# Fitting a helical minibinder to ribosomal RNA large subunit methyltransferase H

This site asks a binder to cover exposed aromatic and aliphatic side chains while accommodating the acidic and basic groups scattered around them. The target is ribosomal RNA large subunit methyltransferase H from Oscillospiraceae, and the binder is a 68-residue miniprotein that meets it with two helices. Every structure and outcome here is computed rather than measured, so real binding may differ.

Target sequence: MTDITVIHVGNIKDSFFGEALSEYKKRMAAFCRFREIEIKEEKCDLPSEVDKCLAKEADKILAALPKKGFRVALCVEGKQMSSEDFALLNGRNAAEGVTYVIGSSYGLAESVKAACDMRLSFSKMTLPHRLMRVVLYEQIYRAFTIINGRKYHK

Starting binder: GEEDEDEEDERDWRRFRFRVLRRFLREIAEEAAENGAFGNEEKREKFAELVGFLREIFGDDDEEEEAQ

Computed backbone of the complex, before any changes:
């Protein structure tokens, strides 16, 4: 089974979105070893402090990255991919695994993006932070249905 | 039987994903309105693209049936 790691900054408090994430994890268990690593969001009271907060989060993210596997940073400037290409990405890296990194509502420090093999985007419009994670889980699930020949993706 | 449970689970999953879509559309529309995005043609195009993407991944054939 493929190892999939999601490193995410912050936590989702909304019970509906929490239920959505839980349901996707349950369904993905048939296809991969899925694990989450939560990085505590740094409190940022002033816009001028954003870079400092991101740097502190970056230190924790970099320490949490698996030593092997393909690393994907989610950011608005990243490449958009078809579901078929995204499935190929996950399939090619099945042996060493794939790690996805989601920042806070302020994004990710450049040091984290530079440490990743790829920058991925789902939309040219910035998504609210909690929606990004649900979209990511849907896309990973869809990718594995394609890899395994299941009738889910159209 | 077990086959009936599988069909019921898939129907519940589709309904749940549609609820996710509706919640997403509400949230991105509220944020776009707060940020004044609808007054900017480029931002409106990005918003429409995002709506289309979300409808594709969370909404199955519901758009075609709504037209009836």
């Amino acid at each position: 089974m493929t190892d999939i790691t999601v490193i995410h900054v912050g936590n989702i408090k909304d019970s509906f979105f929490g239920e959505a994430l839980s349901e996707y994890k349950k369904r993905m268990a048939a296809f991969c070893r899925f694990r989450e690593i939560e990085i505590k969001e740094e409190k940022c009271d002033l816009p001028s402090e954003v870079d400092k907060c991101l740097a502190k989060e970056a230190d924790k993210i970099l320490a949490a990255l698996p030593k092997k596997g393909f690393r994907v940073a989610l950011c608005v400037e990243g490449k958009q991919m078809s579901s078929e290409d995204f499935a190929l990405l996950n399939g090619r890296n099945a042996a060493e695994g794939v790690t996805y990194v989601i920042g806070s509502s302020y994004g990710l420090a450049e040091s984290v993006k530079a440490a990743c093999d790829m920058r991925l985007s789902f939309s040219k419009m910035t998504l609210p932070h909690r929606l990004m994670r649900v979209v990511l889980y849907e896309q990973i699930y869809r990718a594995f249905t394609i890899i395994n020949g299941r009738k889910y993706h159209k | 039987g077990e086959e009936d449970e599988d069909e019921e689970d898939e129907r519940d999953w589709r309904r749940f994903r549609f609820r996710v879509l509706r919640r997403f559309l509400r949230e991105i529309a509220e944020e776009a309105a707060e940020n004044g995005a609808f007054g900017n043609e480029e931002k409106r195009e990005k918003f429409a693209e995002l709506v289309g993407f979300l409808r594709e991944i969370f909404g199955d054939d519901d758009e075609e049936e709504e037209a009836q």

Each candidate makes one swap in the binder and is compared with the baseline, the best design up to that point.

## F58M

F58M, in the binder's second helix, is inferior to the baseline by the score. The phenylalanine lies against target V134, V135 and E138, whereas methionine keeps only E138. A flexible, narrower side chain probably covers the two valines less well than a flat ring does. The starting design remains the baseline.

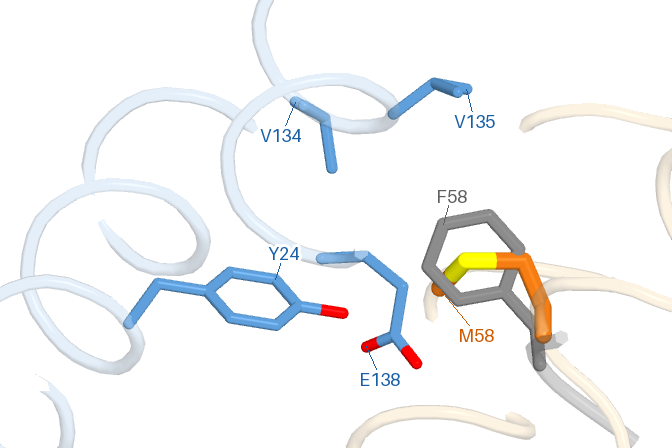
F58M is shown with target Y24, V134, V135 and E138, with the old side chain in gray, the new one in orange and target residues in blue. Each close-up shows one of several predicted models, with close polar atoms joined by dashes; the description keeps to bonds found in a majority of the models.

## W13F

With W13F in the first helix, the score is essentially unchanged. Tryptophan rests on target E23, Y24 and R27, and phenylalanine holds all three while adding Y141. A single ring seems sufficient here, but the added contact brings no advantage and W13 stays.

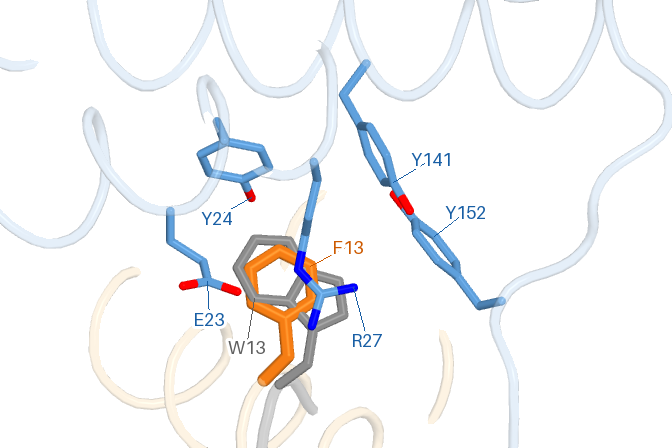
W13F appears beside target E23, Y24, R27, Y141 and Y152.

## V20S

The V20S candidate is far inferior by the score and is set aside. Both valine and serine touch target F16 from the first helix, but serine offers a small polar group where valine offers branched hydrocarbon. The surrounding packing also thins: binder R19 loses target F16, binder R23 loses target F17, and binder F24 loses target V135. The likely lesson is that this position needs a nonpolar surface and helps seat its neighbours.

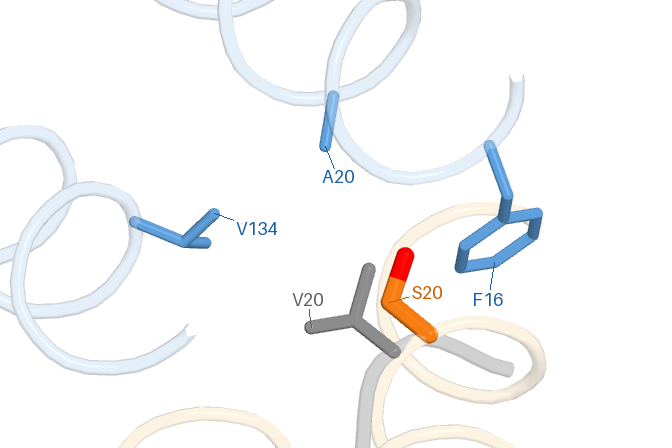
Target F16, A20 and V134 are drawn around V20S.

## F16L

Swapping the binder's F16 for leucine leaves the score about level. This first-helix residue originally meets the target's own F16, along with E19 and A20. Leucine retains target F16 and A20 and trades E19 for E23, suggesting that aliphatic bulk can stand in for the ring. The baseline keeps phenylalanine.

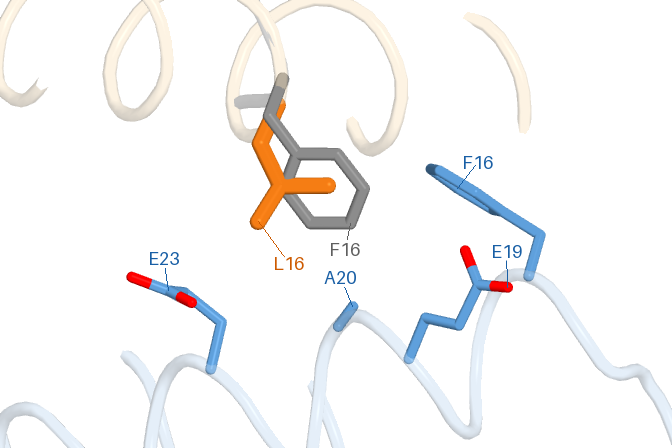
This view shows F16L with target F16, E19, A20 and E23.

## I57Q

I57Q, in the second helix, ties with the baseline by the score. Isoleucine leans on target E138 and makes a backbone hydrogen bond to R142. Glutamine keeps that bond, gives up E138 and hydrogen-bonds to target Q139 and R142. Its amide suits these polar neighbours, but the new bonds may only repay the lost packing and the cost of shedding water. I57 stays.

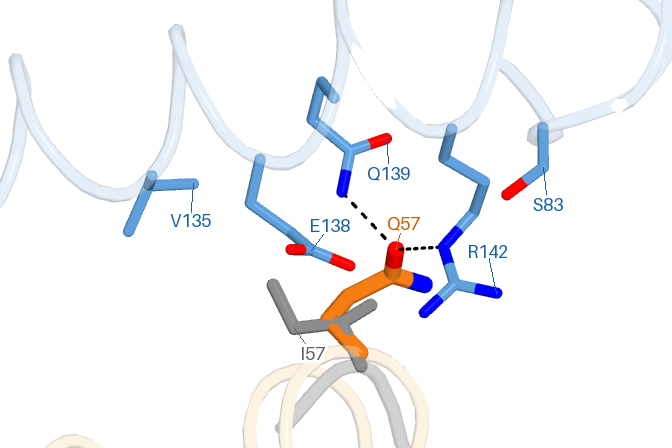
I57Q is drawn with target S83, V135, E138, Q139 and R142.

## D9Q

The score is indifferent to D9Q, early in the first helix. Aspartate only grazes target R27, and glutamine does the same. With so little contact, removing the negative charge appears to matter little, and the swap is not kept.

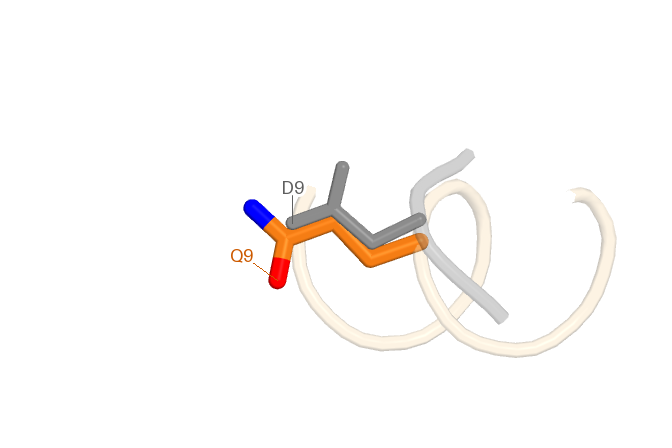
D9Q is shown with no target residue near enough to be drawn.

## F24L

By the score, F24L is superior, and it becomes the baseline. From the first helix, phenylalanine reaches target F17, L131, V134 and V135, while leucine reaches only F17 and L131. Elsewhere, binder W13 gains target Y141 and binder I57 gains target Q139, although binder E10 loses its salt bridge to target R27.

The contacts alone do not explain the gain, since the smaller residue touches less. One possibility is that the ring crowds this hydrophobic patch, and leucine lets both helices settle more comfortably.

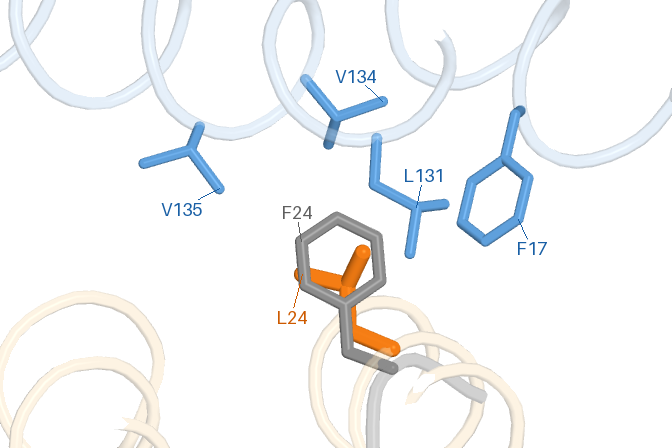
F24L sits among target F17, L131, V134 and V135.

## E27F

Made on the L24 baseline, E27F is inferior by the score. This first-helix glutamate lays its carbon chain against target F17 and L131 and forms a salt bridge with R130, despite lying near the like-charged target D14. Phenylalanine touches F17, R130 and L131 but cannot pair with the arginine's charge. Binder F16 also slips off target F16 and E19.

The lost salt bridge is a plausible cause, and the ring's bulk may contribute. E27 is retained.

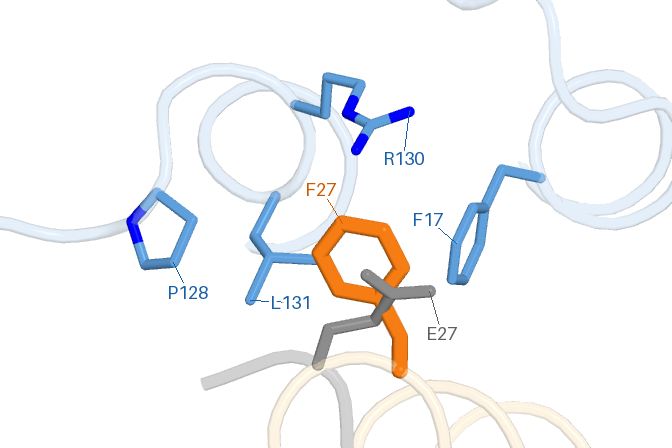
The close-up places E27F beside target F17, P128, R130 and L131.

## E31R

Reversing the charge with E31R makes no real difference to the score. Glutamate, late in the first helix, rests against target P128, while arginine finds no lasting partner on the target. That contact seems dispensable, and the baseline is unchanged.

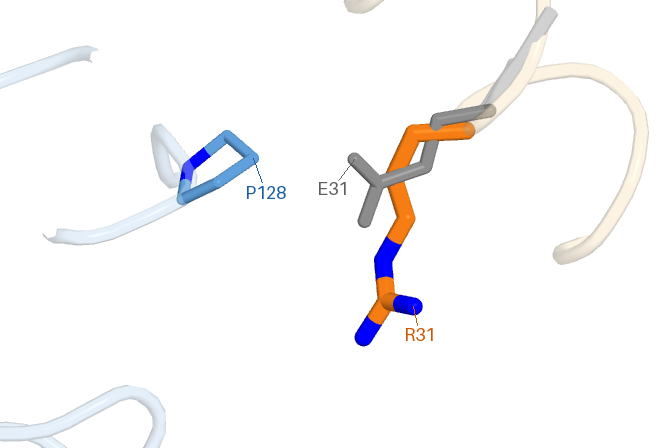
E31R is pictured with target P128.

## A37Y

A37Y, in the loop between the binder's helices, yields a candidate superior by the score. Alanine has no stable contact with the target, but tyrosine reaches target M125. The first helix joins in, with binder I28 now meeting target M125 and L127, and binder E31 meeting target M125.

Methionine's flexible, sulfur-containing side chain is a good partner for an aromatic ring. The gain probably comes from enclosing it more fully, through both the tyrosine and those neighbours. The baseline now carries L24 and Y37.

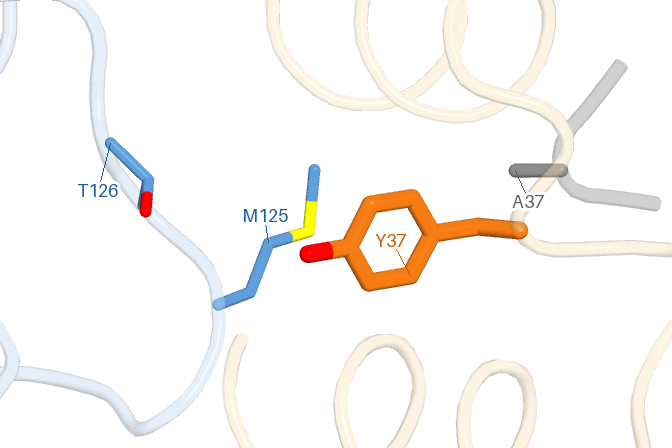
A37Y is shown next to target M125 and T126.

## F58M with L24 and Y37

On this baseline, F58M is inferior by the score. Phenylalanine now touches target V135 and E138, and methionine keeps only the glutamate. Binder L54 picks up target V135 and binder K46 picks up target M125, without making up the difference. The same result in two backgrounds supports a preference for the ring beside target V135, so F58 stays.

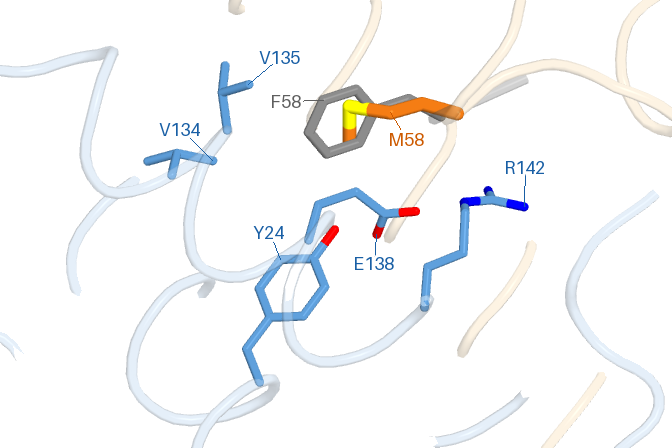
Target Y24, V134, V135, E138 and R142 accompany F58M.

## W13F with L24 and Y37

Here W13F finishes level with the baseline by the score. Phenylalanine preserves the contacts with target E23, Y24 and R27 and adds Y141 and Y152, while binder F58 gains target Y24. As before, touching more residues does not improve the outcome. Either aromatic appears adequate, and tryptophan remains.

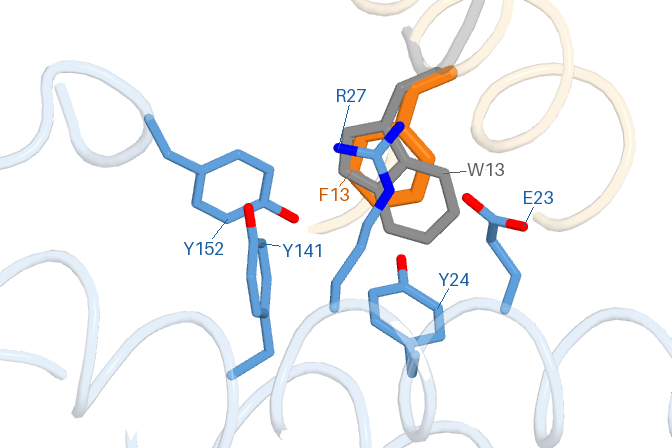
W13F is viewed against target E23, Y24, R27, Y141 and Y152.

## D9R

D9R leaves the score much where it is. In the current baseline, aspartate forms a salt bridge with target R27, whereas arginine merely brushes that residue. Ion pairs exposed to water often contribute little, which could explain why acidic, neutral and basic side chains all fare similarly at this position. D9 is kept.

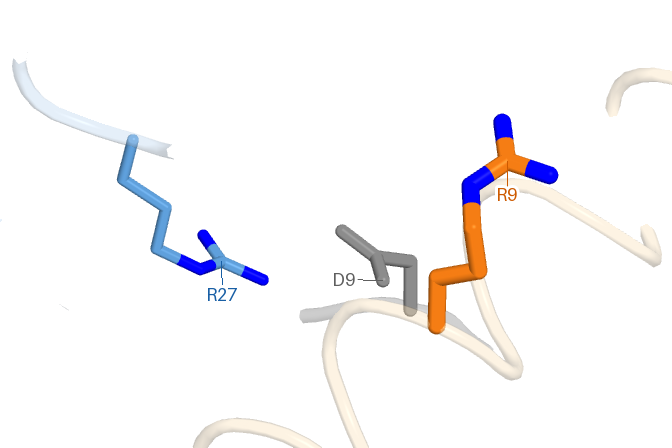
D9R appears with target R27.

## E31Q

The E31Q candidate is neither superior nor inferior by the score. Glutamate touches target M125 and P128. Glutamine keeps P128 and hydrogen-bonds to the backbone of target T126, but leaves M125, and binder I28 loses target M125 and L127. These changes may cancel, though the earlier arginine result also suggests a simply tolerant position. The swap is not carried forward.

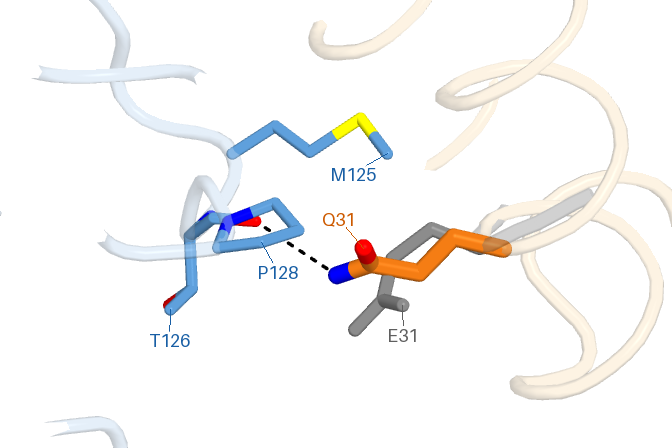
E31Q is drawn alongside target M125, T126 and P128.

## I28V

Trimming the first helix's I28 to valine has no appreciable effect on the score. Isoleucine spans target M125, L127 and L131, while valine reaches only M125, which binder A32 now also touches. The methionine stays covered, perhaps explaining why the shorter side chain is tolerated. Isoleucine remains in the baseline.

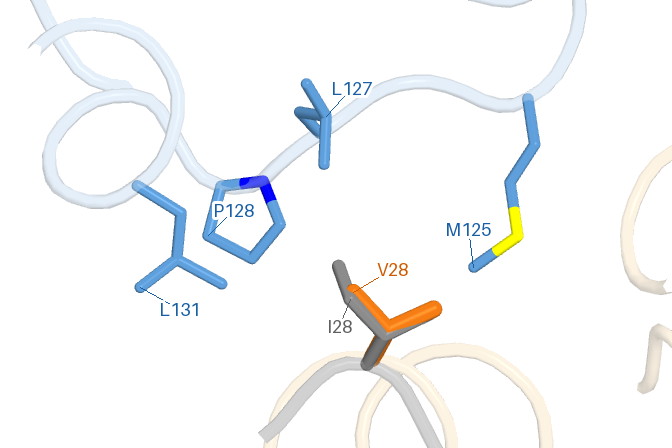
Target M125, L127, P128 and L131 surround I28V.

## F16G

Removing the side chain with F16G makes the design inferior by the score, and the swap is dropped. Phenylalanine covers target F16, E19 and A20, but glycine holds no persistent contact. Glycine also tends to destabilize helices. Given the neutral leucine result, the position probably needs a substantial nonpolar side chain, aromatic or otherwise.

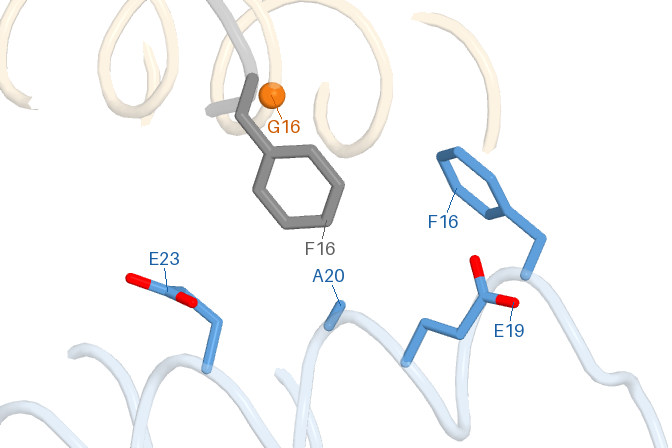
F16G is shown facing target F16, E19, A20 and E23.

## R17E

The baseline is superior by the score to the R17E candidate, so R17 stays. This first-helix arginine both lies against and hydrogen-bonds to target Y152, although it sits near the positive target R142. Glutamate loses both interactions with the tyrosine and brings its negative charge close to target E138. It seems to exchange one repulsion for another while giving up the useful contacts.

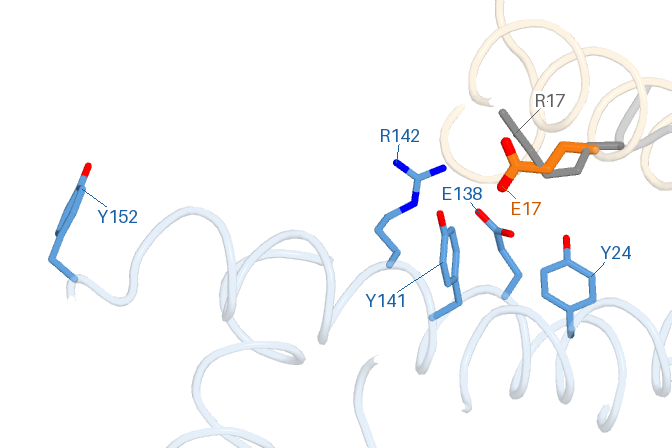
R17E is pictured with target Y24, E138, Y141, R142 and Y152.

## F53P

Placing proline in the second helix with F53P proves inferior by the score. Phenylalanine fits against target F122, V135 and Q139, whereas proline only skims R142. Other packing is lost too: binder L24 leaves target F17, and binder E31 and L50 leave target M125.

Proline removes the ring and cannot donate a helical backbone hydrogen bond, so lost packing and a distorted helix may both be responsible. This candidate cannot separate them, and F53 is retained.

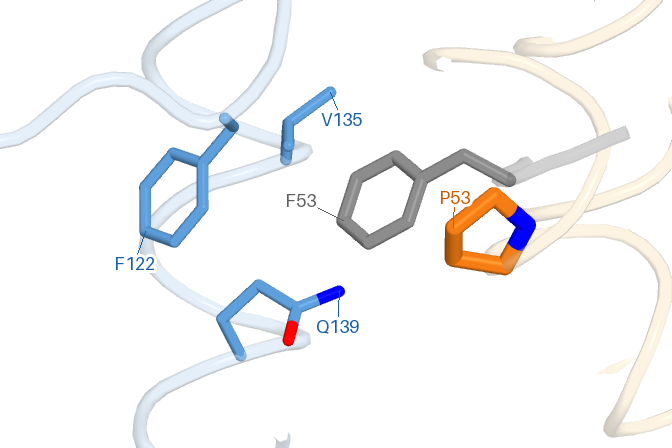
F53P is drawn near target F122, V135 and Q139.

## F16L with L24 and Y37

In this background, F16L roughly matches the baseline by the score. Leucine again holds target F16 and A20 while exchanging E19 for E23, and binder R17 gains a salt bridge with target E138. Set beside the glycine result, this points to nonpolar bulk as the requirement. The baseline does not change.

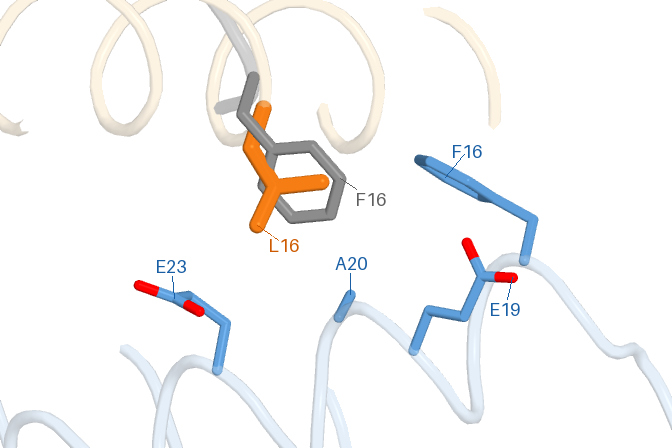
The view shows F16L beside target F16, E19, A20 and E23.

## The resulting design

The best design carries F24L and A37Y. It is far superior to the start by the score, and its interface is predicted with confidence.

Final binder: GEEDEDEEDERDWRRFRFRVLRRLLREIAEEAAENGYFGNEEKREKFAELVGFLREIFGDDDEEEEAQ

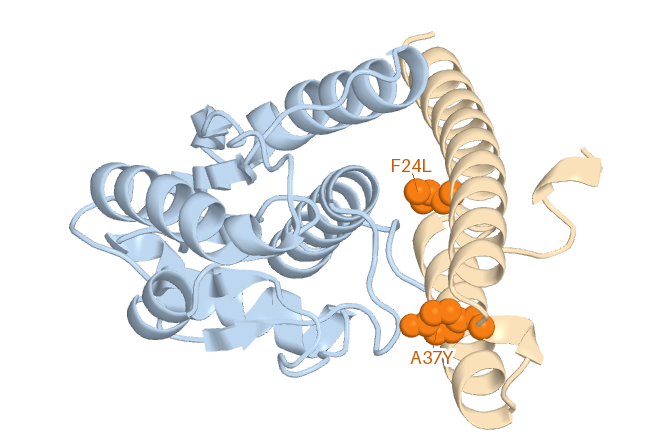
The whole final complex is shown with the target in pale blue, the binder in pale orange and the side chains that differ from the start as orange spheres.

## What the predictions favor at this site

The predictions favor nonpolar coverage of target F16, F17 and L131 by the binder's first helix. That means valine at binder position 20, a sizeable side chain such as phenylalanine or leucine at 16, and leucine in preference to phenylalanine at 24. Either tryptophan or phenylalanine serves at binder position 13, against target Y24. In the second helix, the favored residues are phenylalanines at 53 and 58, around target V135, while a tyrosine at binder loop position 37 extends the interface over target M125.

Among the charged residues, the modelled preference is for binder R17 against target Y152 and binder E27 paired with target R130. Binder positions 9, 31 and 57 tolerate the polar alternatives tried, and 28 accepts valine, though none of these changes brings a gain.

The predictions weigh most heavily against serine at binder position 20. They also advise avoiding glycine at 16, glutamate at 17, phenylalanine at 27, proline at 53 and methionine at 58.